# Fitting an antibody to a heavy-metal-associated domain

A lone phenylalanine sits in a loop of the heavy-metal-associated domain-containing protein from Crenobacter, near two helices rich in small and charged residues. That surface is the site for the designed antibody Fv discussed here. All structures and effects are computed rather than measured, with each outcome based on how a predicted interface is rated.

The target sequence: MQKMILQVAGMSCGGCAAGVTRAVEALDGVHKVTVDLASGRVEVEYDGALPERELVAEAISDAGFEVVG

The starting antibody: VH: EVQLVESGGGLVQPGGSLRLSCAASGFDIDIGFMHWVRQAPGKGLEWVASIFTILDATYYADSVKGRFTISADTSKNTAYLQMNSLRAEDTAVYYCARLGRRLSNYWGQGTLVTVSS VL: DIQMTQSPSSLSASVGDRVTITCRASQRLGPGSKLAWYQQKPGKAPKLLIYSASRLQSGVPSRFSGSRSGTDFTLTISSLQPEDFATYYCQQYSNSSPVTFGQGTKVEIK

The predicted pose of the binder on its target:
Amino acid sequence: MQKMILQVAGMSCGGCAAGVTRAVEALDGVHKVTVDLASGRVEVEYDGALPERELVAEAISDAGFEVVG
Amino acid sequence: EVQLVESGGGLVQPGGSLRLSCAASGFDIDIGFMHWVRQAPGKGLEWVASIFTILDATYYADSVKGRFTISADTSKNTAYLQMNSLRAEDTAVYYCARLGRRLSNYWGQGTLVTVSS
Amino acid sequence: DIQMTQSPSSLSASVGDRVTITCRASQRLGPGSKLAWYQQKPGKAPKLLIYSASRLQSGVPSRFSGSRSGTDFTLTISSLQPEDFATYYCQQYSNSSPVTFGQGTKVEIK
Repeated sequence: MQKMILQVAGMSCGGCAAGVTRAVEALDGVHKVTVDLASGRVEVEYDGALPERELVAEAISDAGFEVVG
Repeated sequence: EVQLVESGGGLVQPGGSLRLSCAASGFDIDIGFMHWVRQAPGKGLEWVASIFTILDATYYADSVKGRFTISADTSKNTAYLQMNSLRAEDTAVYYCARLGRRLSNYWGQGTLVTVSS
Repeated sequence: DIQMTQSPSSLSASVGDRVTITCRASQRLGPGSKLAWYQQKPGKAPKLLIYSASRLQSGVPSRFSGSRSGTDFTLTISSLQPEDFATYYCQQYSNSSPVTFGQGTKVEIK
């Protein structure tokens, strides 16, 4: 399992975390998404090859949140 | 297969009201933004309203503030635009849209609203 | 609000010509060059061509390209084809909302 970490702003509630999780889980190869609301940390685990970081960031942005790091 | 289908357009007198619907299929509207964008005959695209469904946050162009209300019913996967106090300058094709990047950029076919005596 | 000023409002060109359309943002769009270009044909909804200022949408011919210089954004069609006669719009998405569009550029056959 490989992991990708993104820093996301604008997540203020559990529904926000669920929305980010669903948006990222819709991407091919994503195994698990873990969101820490307090820190804004989003951890993406996936099987096999690492997806483009930009693709994950786009999915999060399209869900209405901002990737800051 | 993703679809956005607008309905509820028609002919209405100035001062009247209409409610537009946008039924979505192939994706869930309960994440991200849904938008209404209009286009007057022979004119360019004009953003009208948006809703961020997770927070029930709504946004309006100055030209429609106080007259139009965007809403969503996530159980029906449908967005709405309630248009009150309609004016001749509101005459346009109204599109509902998801304005994401490569993965979620979708437009409906549009519904015509004509405001005329 | 960020205003997008698009130019020219119209142009006439021949098949094979190189066409350039410009949008200027009233302020910087922030990191990520958050600008899209759309093509619209009469009676149809707009179609996304370019996102993130310079990235080509899937299924869009490579003769289309986008670029940024400061607050200026450019759509280029390297060799105009008959199917490219349409109206083109830029759209900024630097804020989650509001979204704003340029005024449009109509590309007509000469």

Numbering runs sequentially along each chain instead of following an antibody scheme. Each mutant is compared with the parent sequence, meaning the best design so far.

## CDR-H1 and the light-chain framework

Heavy-chain I31T sends predicted affinity down. In the parent sequence, this CDR-H1 isoleucine rests against target G19 and R22, while the threonine mutant cannot be placed on the target with confidence. Threonine is smaller and more polar, so it probably covers that stretch of helix less well. The isoleucine stays.

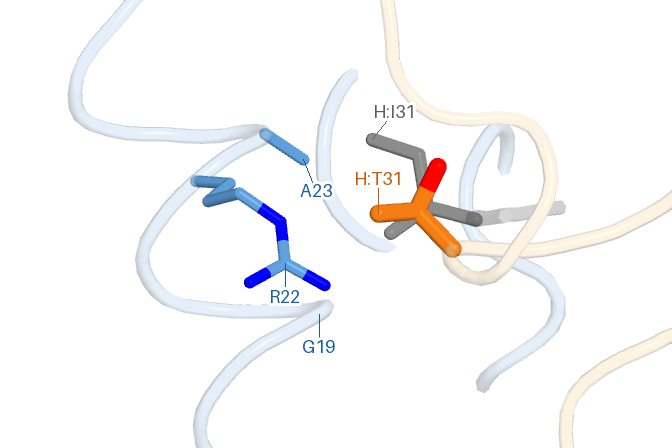
Heavy-chain I31T beside target G19, R22 and A23, with the old side chain in gray, the new one in orange and target residues in blue. Here and below, any dashes link polar atoms that lie close in one sampled model; the text goes by what most predictions agree on, which may be fewer bonds.

For heavy-chain D30V, the predicted change in binding is a decrease. The aspartate forms a salt bridge with target R22, and valine has no charge to offer in its place. No reliable binding pose emerges, and the mutation is dropped.

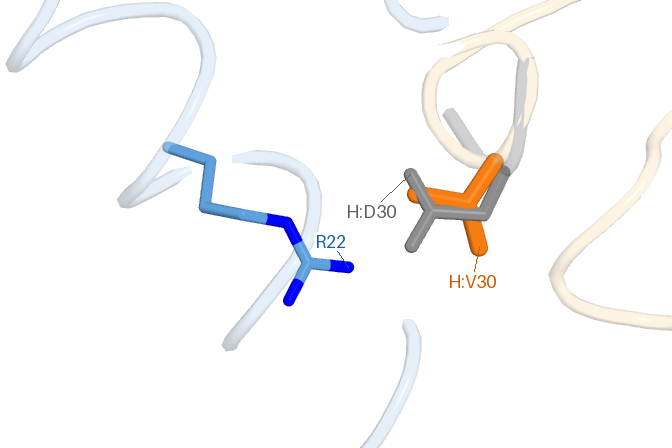
Heavy-chain D30V next to target R22.

The predicted effect of light-chain Y51N on binding is neutral. This framework tyrosine only grazes target E58, and asparagine does the same. Either polar side chain seems acceptable at this edge of the interface, and the parent sequence keeps its tyrosine.

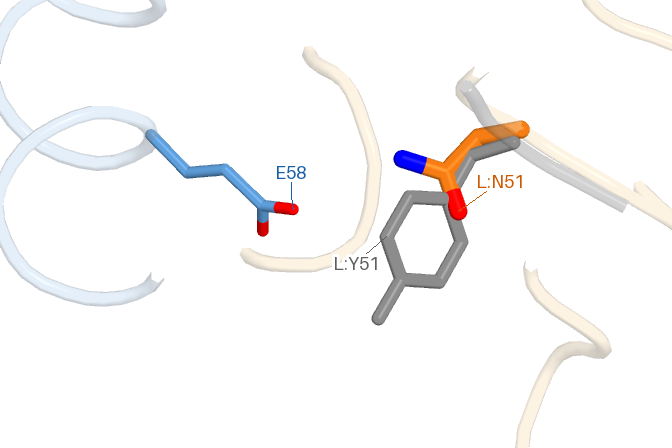
Light-chain Y51N near target E58.

With heavy-chain D30Q in place, the antibody is expected to bind more loosely. Glutamine can form hydrogen bonds but cannot reproduce the salt bridge to target R22, and the pose becomes uncertain. Since a polar and a nonpolar replacement both fall short, the negative charge likely matters. Aspartate is retained.

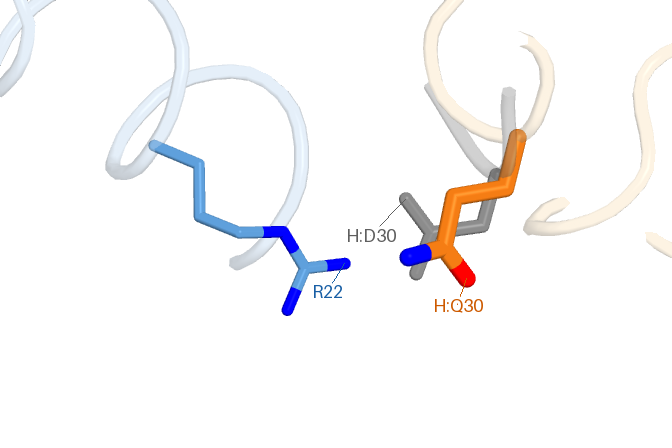
Heavy-chain D30Q alongside target R22.

## Around the target's phenylalanine loop and acidic helix

Heavy-chain I54P lowers predicted affinity. The CDR-H2 isoleucine nestles against target G15, C16 and F65, a largely nonpolar patch. Proline has less reach and restricts the backbone, either of which could explain why the mutant finds no dependable pose. It is set aside.

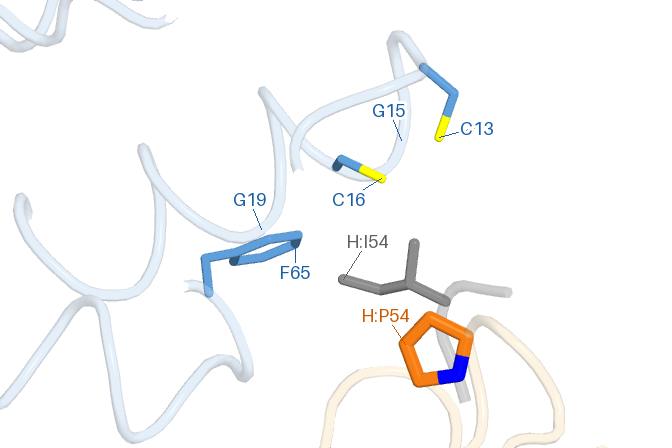
Heavy-chain I54P among target C13, G15, C16, G19 and F65.

Light-chain R55L brings a decrease in computed binding. The CDR-L2 arginine pairs with target E54 on the acidic helix. Leucine cannot make that salt bridge, and the modelled complex becomes unreliable. A positive charge appears useful here, so arginine remains.

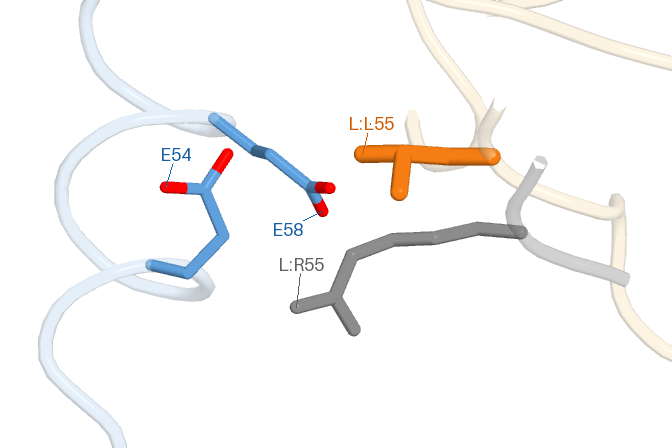
Light-chain R55L opposite target E54 and E58.

The modelled effect of heavy-chain I54L on binding is negative. Leucine matches isoleucine in size but branches one carbon farther out, and the packing against target G15, C16 and F65 gives way to an uncertain pose. This suggests that shape matters as well as hydrophobicity. The parent sequence stands.

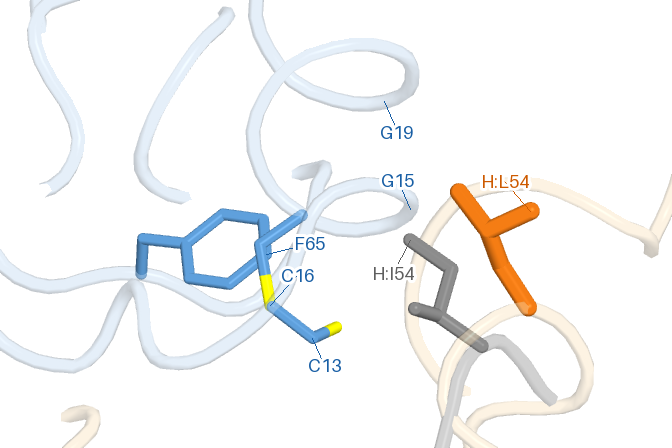
Heavy-chain I54L with target C13, G15, C16, G19 and F65.

Carrying heavy-chain F33M, the antibody is predicted to hold the target more loosely. The CDR-H1 phenylalanine lies against target G64, where the absence of a side chain leaves the backbone accessible. Flexible methionine may cover that surface less well than a flat ring. The mutant has no convincing pose and is discarded.

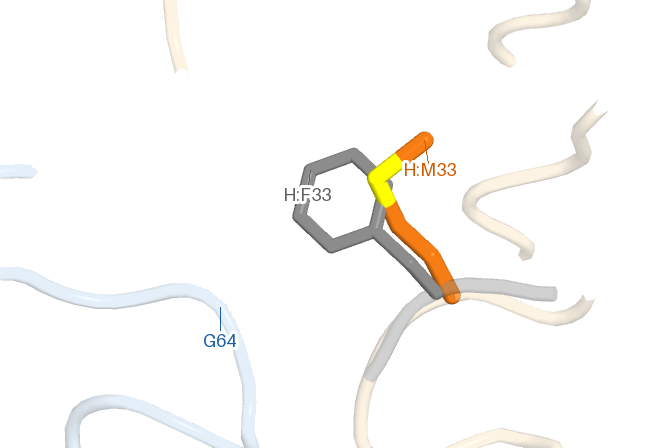
Heavy-chain F33M beside target G64.

Predicted affinity falls with heavy-chain G32T. The glycine makes a backbone-to-backbone hydrogen bond with target A63, whereas the mutant has no trustworthy placement. A branched side chain could crowd this close approach or reshape the loop. Glycine is kept.

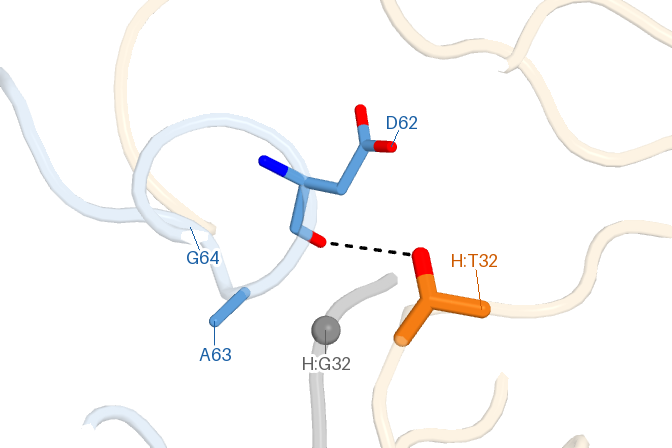
Heavy-chain G32T near target D62, A63 and G64.

For heavy-chain I54F, computed binding decreases. A bulky ring replaces the isoleucine that fits against target G15, C16 and F65, and no clear pose results. With proline, leucine and phenylalanine all rejected, this patch seems to prefer isoleucine's particular shape.

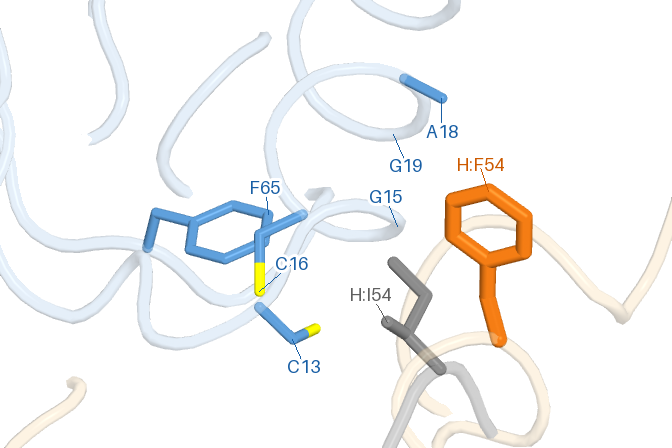
Heavy-chain I54F among target C13, G15, C16, A18, G19 and F65.

Heavy-chain F52Y has a negative effect on predicted binding. This CDR-H2 phenylalanine sits against target G64 and F65. Tyrosine adds only a hydroxyl, which perhaps lacks room or a partner, though the mutant's pose is too uncertain to tell. The mutation is not kept.

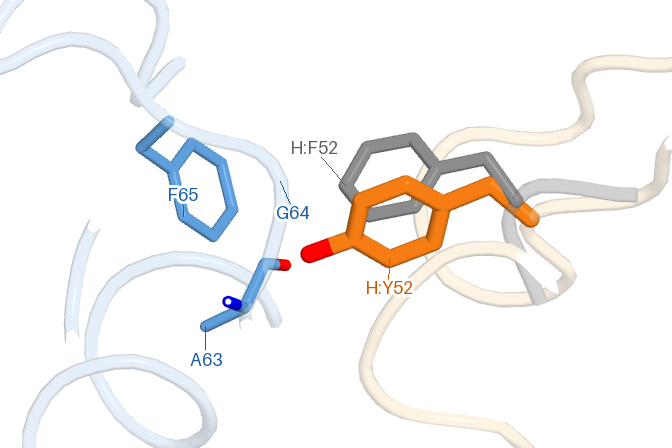
Heavy-chain F52Y laid onto the parent sequence's pose, with target A63, G64 and F65.

Once heavy-chain F52N is introduced, the antibody is predicted to bind far more tightly. Asparagine trades the ring's packing on target G64 and F65 for a hydrogen bond to the backbone of target A63, while heavy-chain G32 loses its own bond to that residue.

New packing appears elsewhere: heavy-chain I54 meets target G19, heavy-chain L55 reaches target F65, and heavy-chain R102 leans on target L55. A plausible reading is that the small amide satisfies the target backbone and lets neighboring residues settle in a way that neither aromatic ring allows. This mutant becomes the parent sequence.

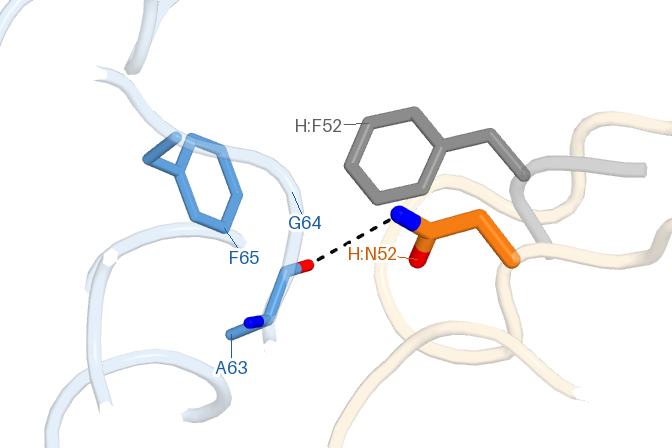
Heavy-chain F52N facing target A63, G64 and F65.

## CDR-H3 and the light-chain rim

Light-chain Y51L sends predicted affinity sharply down. Tyrosine just brushes target E58, and leucine makes no lasting target contact. Elsewhere, heavy-chain F33 leaves target G64, heavy-chain R101 loses its hydrogen bond to target S61, and heavy-chain R102 stops packing against target E58, although heavy-chain I54 picks up target A63.

The tyrosine's own contact does not explain so large a loss. It may support neighboring loops, and since asparagine is tolerated in the earlier parent sequence, polarity may matter more than the ring. Tyrosine stays.

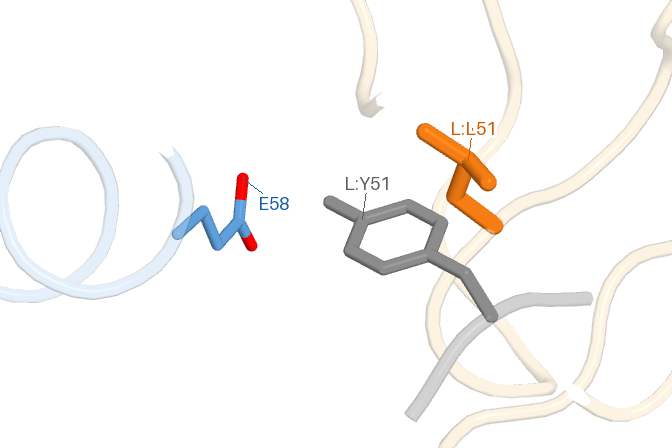
Light-chain Y51L near target E58.

For heavy-chain R101S, the predicted change in binding is an increase. In the current parent sequence, this CDR-H3 arginine packs against target E58, hydrogen-bonds to target S61, and makes both a backbone hydrogen bond and a salt bridge with target D62. Serine keeps only the packing and the backbone bond.

Meanwhile, heavy-chain S104 recovers a hydrogen bond to target D62 seen in the starting design. The smaller residue may let the loop sit more comfortably on the helix, outweighing the lost charge pair. The mutation joins heavy-chain F52N in the parent sequence.

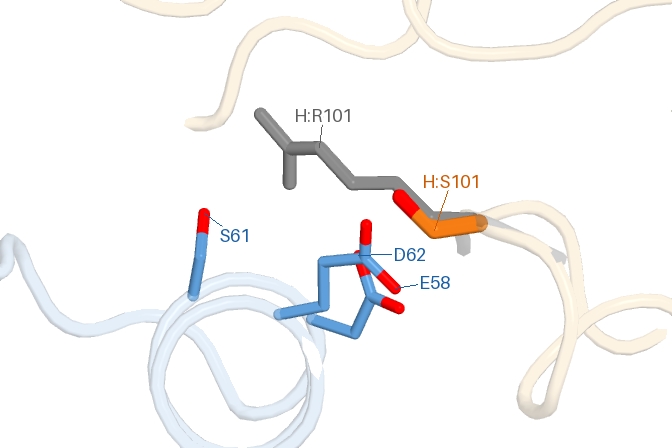
Heavy-chain R101S with target E58, S61 and D62.

The expected effect of light-chain P31L on binding is negative. The CDR-L1 proline skims target E66, while leucine finds no consistent partner. Target D62 loses its hydrogen bond with heavy-chain S104 and gains one, through its backbone, with heavy-chain R98. The cost may be indirect, arising from a less rigid loop. Proline is retained.

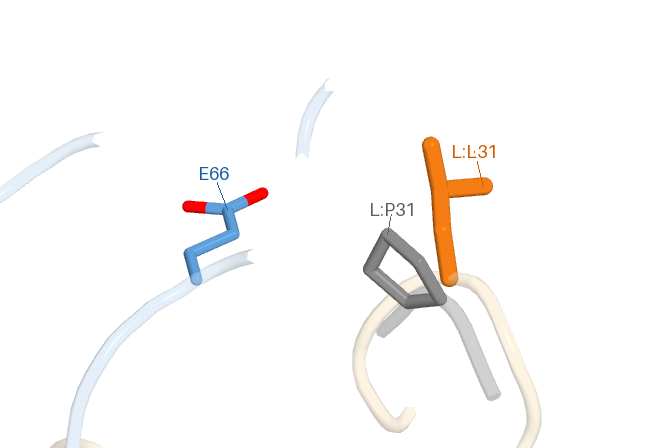
Light-chain P31L beside target E66.

## The whole interface

The best design carries heavy-chain F52N+R101S. Its predicted binding is far better than the starting antibody's, and its interface is modelled with moderate confidence.

The final sequence: VH: EVQLVESGGGLVQPGGSLRLSCAASGFDIDIGFMHWVRQAPGKGLEWVASINTILDATYYADSVKGRFTISADTSKNTAYLQMNSLRAEDTAVYYCARLGSRLSNYWGQGTLVTVSS VL: DIQMTQSPSSLSASVGDRVTITCRASQRLGPGSKLAWYQQKPGKAPKLLIYSASRLQSGVPSRFSGSRSGTDFTLTISSLQPEDFATYYCQQYSNSSPVTFGQGTKVEIK

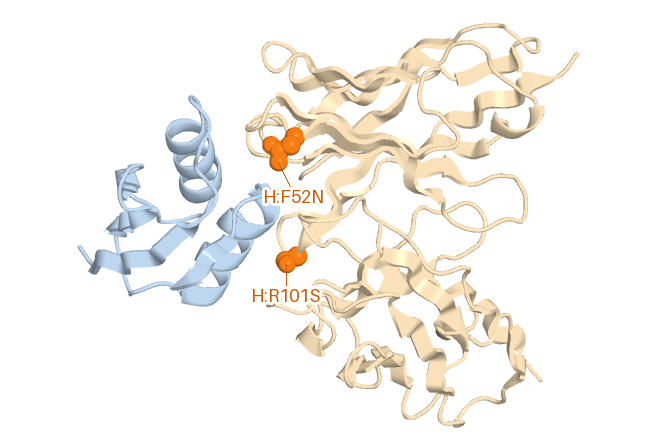
The final complex, with the target in pale blue, the antibody in pale orange and the side chains changed by heavy-chain F52N+R101S as orange spheres.

## What this target wants

On the helix bearing target R22, the predictions favor a negative charge at heavy-chain 30 and a hydrophobic isoleucine at heavy-chain 31. Around the phenylalanine loop, they favor a small hydrogen-bonding asparagine at heavy-chain 52, with heavy-chain I54 and L55 covering target F65.

Along the acidic helix, they favor selectively placed positive charges. Heavy-chain R102 pairs with target E52 and E58, and light-chain R55 with target E54, while serines at heavy-chain 101 and 104 serve target D62. In the final model, heavy-chain L103 also packs against target L55, and light-chain K34 and N95 hydrogen-bond to target S61, though no mutant tests these contacts directly.

The predictions argue against neutralizing heavy-chain D30 or light-chain R55, reshaping heavy-chain I54, or keeping an aromatic ring at heavy-chain 52. They also disfavor threonine at heavy-chain 31 or 32, methionine at heavy-chain 33, and leucine at light-chain 31 or 51, even though those last two positions hardly reach the target.